# Shaping a minibinder for a DUF5615 protein

The target is a DUF5615 domain-containing protein from Parafilimonas terrae, and the sequence used may cover just one domain.

Target sequence: MKVLLDEQLPLKLKYRFMPEIEISTVRDENWLGVKNGMLIQMALKHGFSVFITNDHNLLHFQQKLAVLNILFINLNLPSNRYEELLPVILILKEWLLKNKENISDLISTKNYLVYPNGFLSDQP

Starting binder, 87 residues: MSAPERLLALLREAVRRSGSVDEKIARGEEIIREHPPKSEDEAADITVEIYEARQALRREEGGGGDEEEENEERKRFDRALFELLVQ

The predicted pose of the binder on its target:
């Protein structure tokens, strides 16, 4: 499992996934400004299997994204500030660690998740 | 100067001095052992600041050289530094 953080997310979040999860950012890969379709193609070519974003425009493209072999996770939060993202990021980290051996099965079943749905179903 | 500011200042100086990636990691290890961060959040803060400082230093040096080797060096240093900060 290799995770890519979208460009609007603060770089500091990457270090909250490390070292347990292999992770990079659009900025760290020098892919800033690459459009979403090309960005996902590049991510797949470079071995990424999970893409995390807070871009609410992508909520309108779920069917188009559903054919891609990558797990899309949209945080669906009103802020890109680190302090407001962090509680959800920590929940997501634990969820990814619990499911790391099953990422391919998740992609095949439903490759698109929107917080808080999907993550709440993993906890009693 | 606060403890996080002292740690950051010492690390900035350590990465600015010439040396291999391994030499810079060794300097960082000594500094972090004596001035450990108090939380993962602080460790993440320090790592981001050092990332930015190294990018600024690379721009001052003209940014020449093999881009692939620079990327591999950057990734190796970045990981090693963060791992020292969160041990």
């Amino acid at each position: 499992m290799k995770v890519l953080l979208d460009e609007q997310l603060p770089l500091k979040l990457k270090y909250r996934f490390m070292p347990e999860i292999e992770i990079s950012t659009v900025r760290d890969e020098n892919w800033l400004g690459v459009k979403n379709g090309m960005l996902i193609q590049m991510a797949l070519k470079h071995g990424f299997s999970v893409f995390i974003t807070n871009d609410h425009n992508l909520l309108h493209f779920q069917q188009k994204l559903a054919v891609l072999n990558i797990l899309f996770i949209n945080l669906n939060l009103p802020s890109n500030r680190y302090e407001e993202l962090l509680p959800v990021i920590l929940i997501l980290k634990e969820w990814l660690l619990k499911n790391k051996e099953n990422i391919s099965d998740l992609i095949s079943t439903k490759n698109y998740l929107v917080y808080p749905n999907g993550f709440l179903s993993d906890q009693p | 100067m606060s403890a996080p500011e002292r740690l950051l200042a010492l690390l900035r100086e350590a990465v600015r001095r010439s040396g291999s990636v391994d030499e810079k990691i060794a300097r960082g290890e000594e500094i972090i052992r004596e001035h450990p961060p108090k939380s993962e959040d602080e460790a993440a803060d320090i790592t981001v600041e050092i990332y930015e400082a190294r990018q600024a230093l690379r721009r001052e040096e003209g940014g020449g050289g093999d881009e692939e080797e620079e990327n591999e060096e950057r990734k190796r240093f970045d990981r090693a530094l963060f791992e020292l900060l969160v041990q």

The site is mostly helical. Target residues Leu11, Tyr15 and Met18 offer nonpolar surface amid basic Lys12, Lys14, Arg16 and Arg27 and acidic Asp28 and Glu29. The binder faces them with helices 3 and 4. Every structure and outcome here is computed, by evaluating modelled interfaces, and none is measured.

## Around the target's Tyr15 and Asp28

What happens with Ala44Phe, where a small helix 3 side chain rests on the target's Lys12? The design comes out ahead in the prediction, and the edit is kept. The ring also reaches target Tyr15 and Arg16, while binder Tyr51 gains packing on Asp28 and binder Arg58 a hydrogen bond to Asn30. Here these gains apparently outweigh losing the salt bridges from binder Glu40 and Asp41 to Arg16, and Asp41's hydrogen bond to target Tyr82.

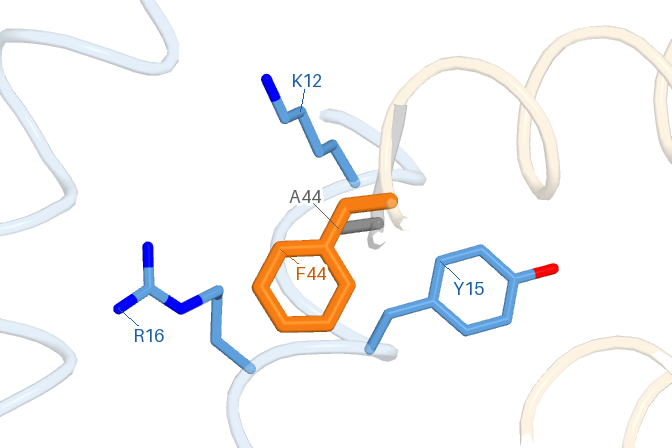
Ala44Phe beside Lys12, Tyr15 and Arg16, with the old side chain gray, the new one orange and target residues blue. Throughout, dashed lines are the polar contacts of just the one model drawn; the text follows the consensus of the predictions, so the two can differ.

How do Asp41Tyr, Asp78Asn and Phe82Met fare together? On helix 3, Asp41 pairs with target Lys12. On helix 4, Asp78 pairs with Lys14 and both packs and hydrogen-bonds against Tyr15, while Phe82 lies on Tyr15 and Met18. The variant ranks far lower, with no reliable binding position. Losing two charges that complement lysines may matter, but no single edit can be blamed.

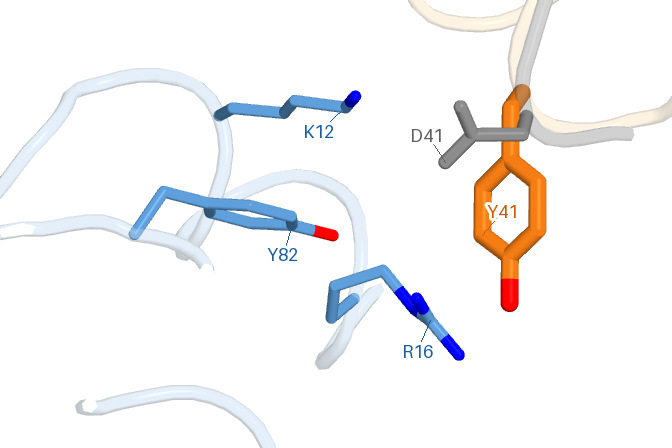
Asp41Tyr, laid onto the earlier pose, near target Lys12, Arg16 and Tyr82.

What about Asn71Tyr, Arg74Asn and Asp78Met, all on helix 4? Asn71 hydrogen-bonds to the backbone of target Asp28, Arg74 grazes Asn30, and Asp78 holds Lys14 and Tyr15. The calculation strongly disfavors the trio and cannot place it with confidence. Too much polar pairing may be lost at once.

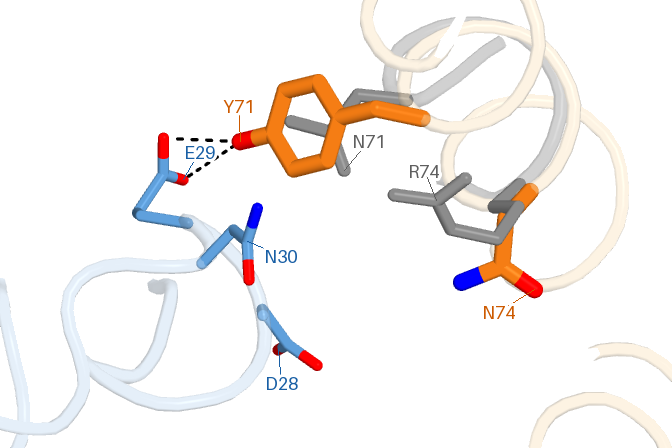
Asn71Tyr and Arg74Asn near target Asp28, Glu29 and Asn30.

How does Thr47Ser affect a helix 3 position that leans on the target's Tyr15? The modelled interface deteriorates sharply, and the placement becomes uncertain. Serine lacks threonine's methyl group, which probably supplies packing against the ring.

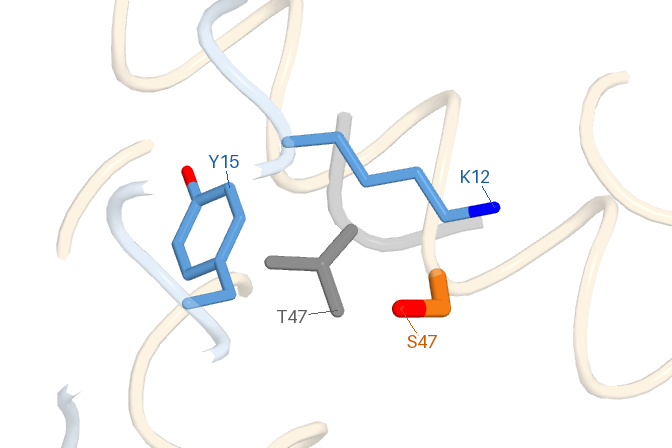
Thr47Ser, laid onto the earlier pose, near target Lys12 and Tyr15.

## The target's acidic pair

On helix 4, Lys75 forms a salt bridge with target Glu29, so what does Lys75Arg do? It comes out behind the best design so far in the prediction. Arginine makes the same bridge, so the contacts leave the drop unexplained.

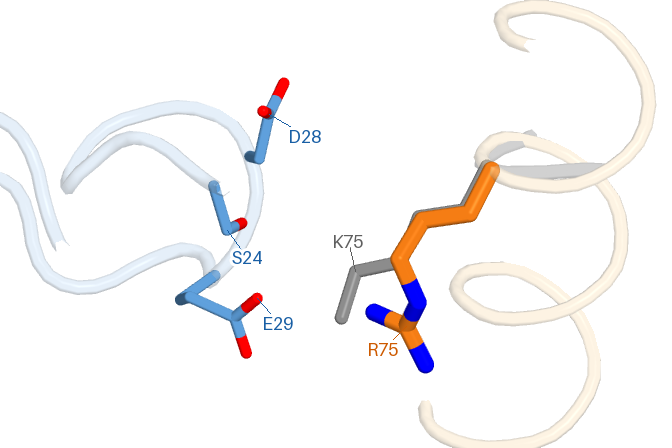
Lys75Arg near target Ser24, Asp28 and Glu29.

Where does Tyr51Gln lead, given that this helix 3 tyrosine lies against target Leu11, Arg27 and Asp28 and hydrogen-bonds to the last? The modelled interaction gets much weaker, with no dependable docking. Glutamine can hydrogen-bond, but likely cannot replace the ring's broad surface.

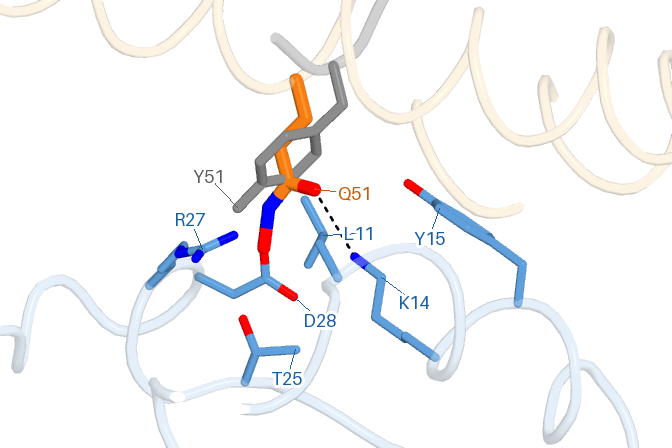
Tyr51Gln among target Leu11, Lys14, Tyr15, Thr25, Arg27 and Asp28.

And Lys75Asp, which reverses the charge paired with target Glu29? The design ranks far lower and finds no convincing pose. A short acid near Glu29 and Asp28 presumably turns attraction into repulsion.

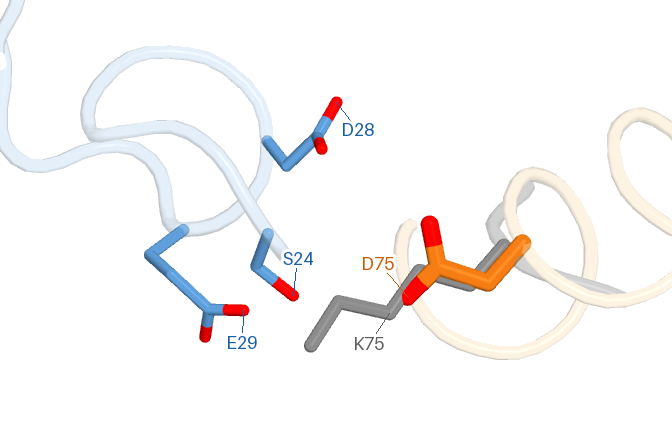
Lys75Asp, laid onto the earlier pose, near target Ser24, Asp28 and Glu29.

## Along the binder's contact helices

What follows from Thr47Val, Gln55Val and Phe82Leu? Thr47 touches target Tyr15, Gln55 on helix 3 only brushes Arg27, and Phe82 covers Tyr15 and Met18. The set falls far behind in the prediction, its position unresolved. Aliphatic groups may fit this patch poorly, though the edits cannot be judged separately.

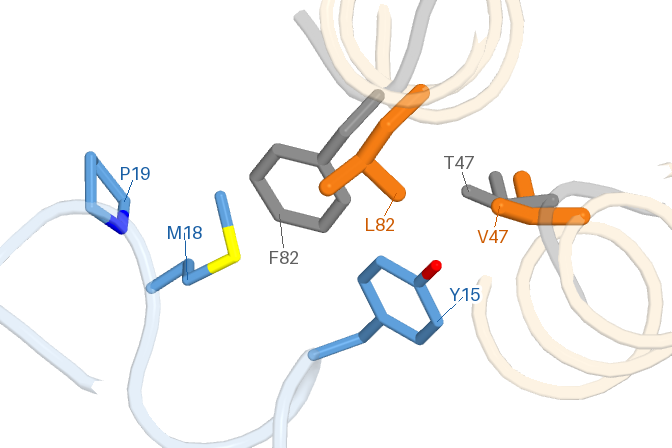
Phe82Leu and Thr47Val near target Tyr15, Met18 and Pro19.

How does helix 4 respond to Lys75Tyr, Asp78Gln and Phe82Ile? The original residues meet target Glu29, Lys14 with Tyr15, and Tyr15 with Met18, respectively. The modelled interface deteriorates greatly, and no trustworthy arrangement emerges. Two salt bridges and an aromatic ring go together, and any of these losses could contribute.

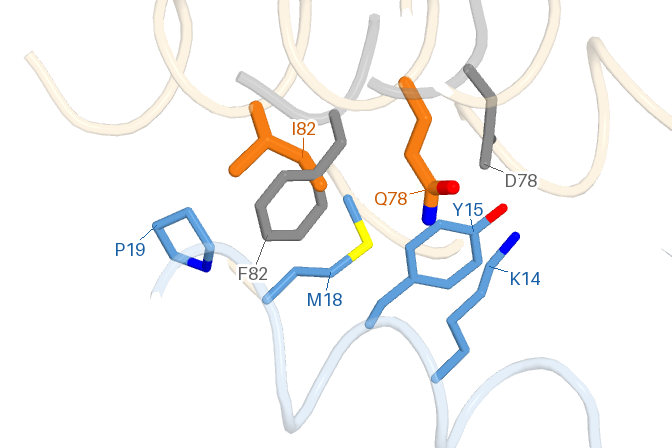
Phe82Ile and Asp78Gln, laid onto the earlier pose, near target Lys14, Tyr15, Met18 and Pro19.

What does Glu52Val do on helix 3, where the glutamate pairs with target Arg27? It is heavily disfavored by the calculation, which leaves the docking in doubt. Valine cannot form that bridge, the likeliest cause.

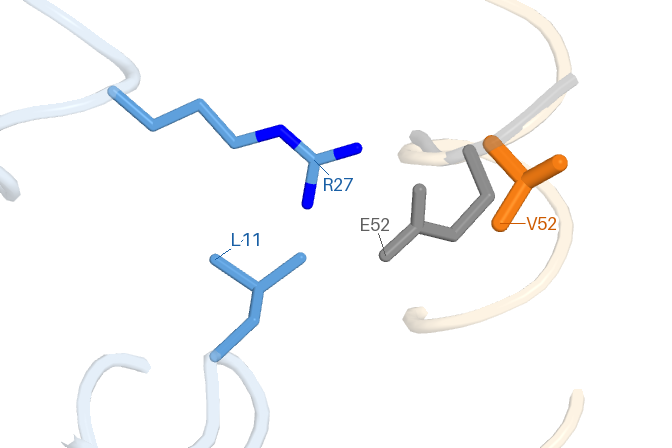
Glu52Val, laid onto the earlier pose, near target Leu11 and Arg27.

Two turns earlier, Asp45 pairs with target Lys12, so how does Asp45Val compare? The modelled interaction gets far weaker, without a settled pose. Binder Asp41 is still available to that lysine, but one acid appears insufficient.

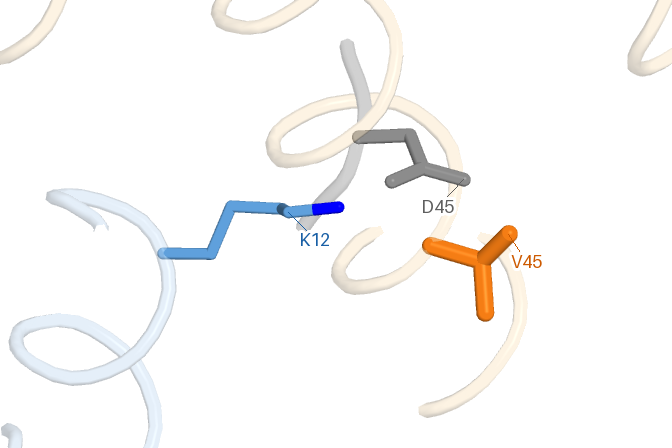
Asp45Val beside target Lys12.

What comes of Tyr51Phe, Lys75Asp and Asp78Glu? Tyr51 spans target Leu11, Arg27 and Asp28, Lys75 pairs with Glu29, and Asp78 engages Lys14 and Tyr15. The combination ranks much lower and cannot be positioned reliably. Lys75Asp alone does similar damage, so this step says little about removing the tyrosine's hydroxyl or lengthening the acid.

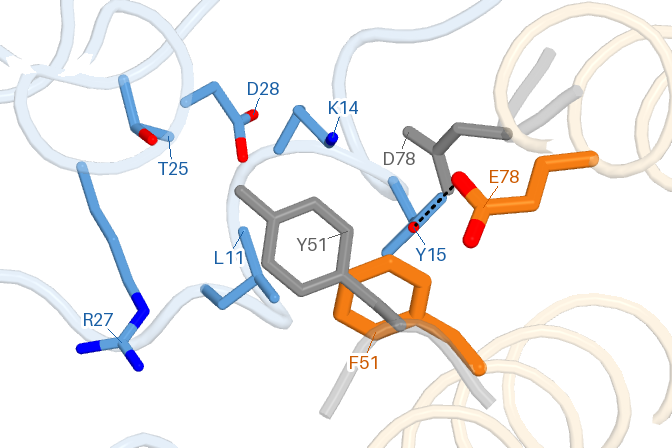
Tyr51Phe and Asp78Glu among target Leu11, Lys14, Tyr15, Thr25, Arg27 and Asp28.

What is the effect of Val48Leu, where helix 3 nestles against target Leu11, Lys12 and Tyr15? The design comes out far behind, with no clear predicted placement. Both residues are hydrophobic, so leucine's size or shape probably disturbs a snug fit.

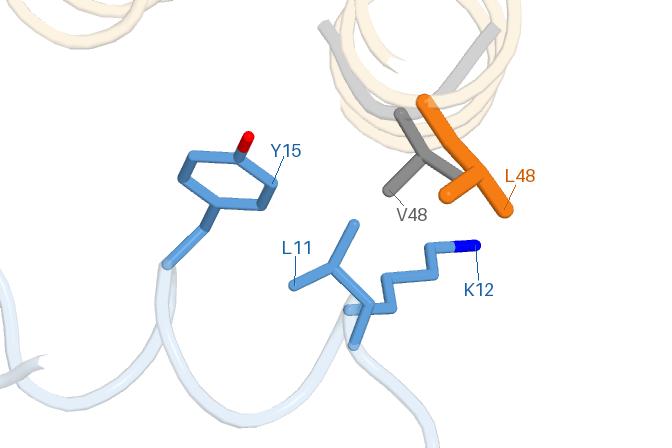
Val48Leu against target Leu11, Lys12 and Tyr15.

How about Glu52Pro, again at the partner of target Arg27? The modelled interface deteriorates severely, leaving the pose uncertain. Proline tends to disrupt helices, but valine fares poorly too, which points to the missing charge as a shared cause.

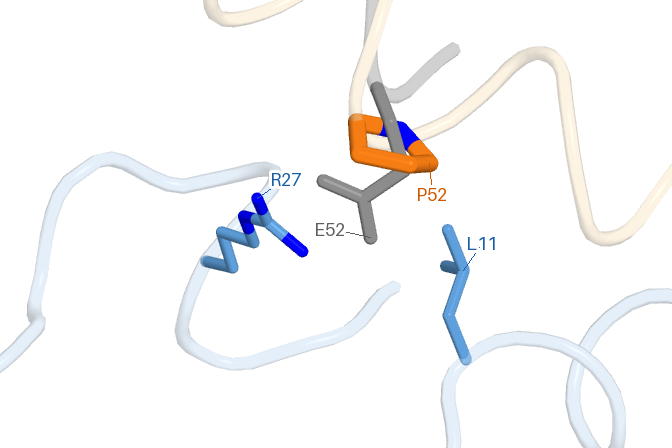
Glu52Pro, laid onto the earlier pose, near target Leu11 and Arg27.

## The periphery and the Lys12 patch

What do Gly28Asn, Lys38Leu and Gln55Glu bring? The binder's Gly28 in helix 2 and Lys38 in a loop have no lasting target contact, and Gln55 skims target Arg27. The set is favored by the calculation and becomes the best design so far. The new residues are just as detached, but binder Asn71 gains a hydrogen bond to the backbone of target Glu29, and binder Arg74 to those of Arg27 and Asp28. Binder Arg58 loses its bond to Asn30. A more negative binder may suit this largely basic site, though no edit can take individual credit.

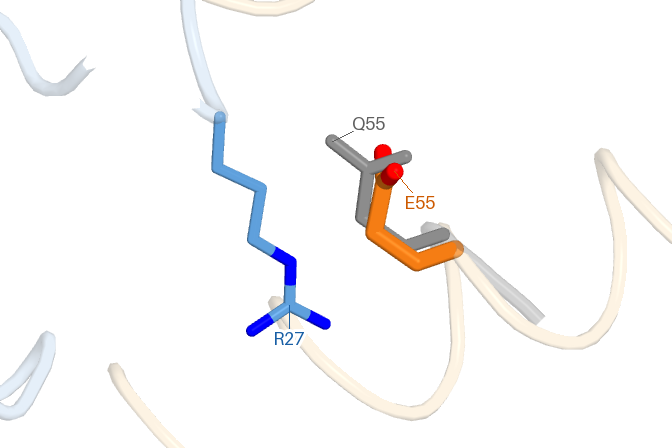
Gln55Glu near target Arg27.

In this background, what happens with Phe44Ala, which removes the ring lying on target Lys12, Tyr15 and Arg16? The modelled interaction gets stronger, and the edit is kept. Alanine touches Lys12 and Tyr15, binder Glu40 packs on Arg16, binder Asp45 packs on Lys12, and binder Asp41 recovers its bond to target Tyr82. The three backbone bonds just gained disappear. Since phenylalanine is favored earlier, position 44 seems to trade ring packing against room for neighboring acids, with the balance depending on the rest of the binder.

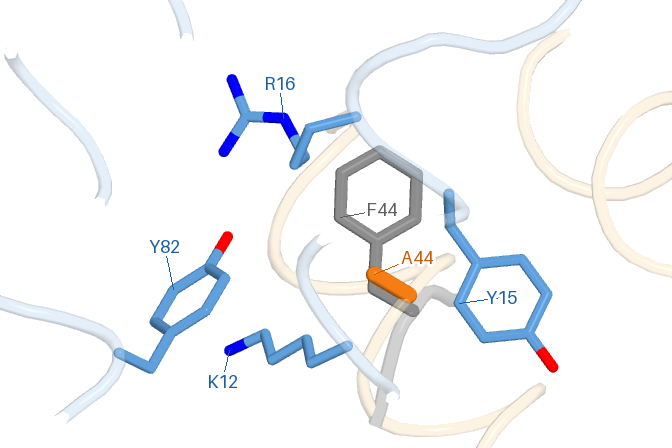
Phe44Ala near target Lys12, Tyr15, Arg16 and Tyr82.

## The whole interface

This last design is the best overall. It differs from the start only by Gly28Asn, Lys38Leu and Gln55Glu, yet ranks far higher, with a confidently predicted interface.

Final binder: MSAPERLLALLREAVRRSGSVDEKIARNEEIIREHPPLSEDEAADITVEIYEAREALRREEGGGGDEEEENEERKRFDRALFELLVQ

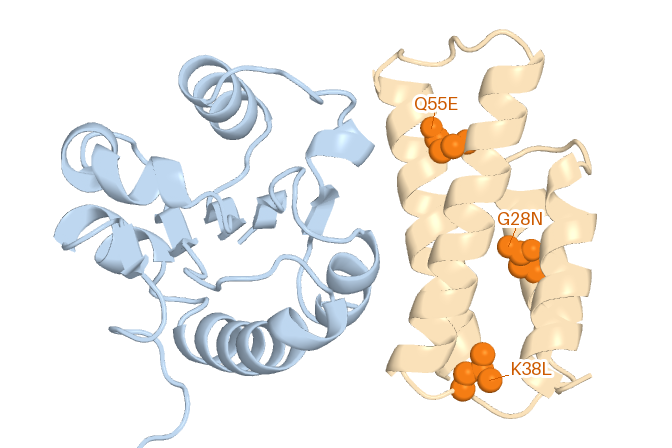
The final complex, with the target pale blue, the binder pale orange and side chains that differ from the start as orange spheres.

The predictions favor a closely fitted center on the target's Leu11 and Tyr15: threonine at binder position 47, compact valine at 48 and tyrosine at 51. Around it they favor complementary charges, with binder Asp45 facing Lys12, Glu52 facing Arg27 and Lys75 facing Glu29, where even arginine ranks lower. Small Ala44 suits the final design, in which binder Glu40 and Asp41 both pair with target Arg16.

Binder Asp41, Asn71, Asp78 and Phe82 also look worth retaining, although they are only ever changed in groups. The calculations argue against trimming positions 47 and 51, enlarging 48, neutralizing the acids at 45 and 52, or placing an acid opposite the target's Glu29. The predicted gain comes from a set of edits outside these central contacts.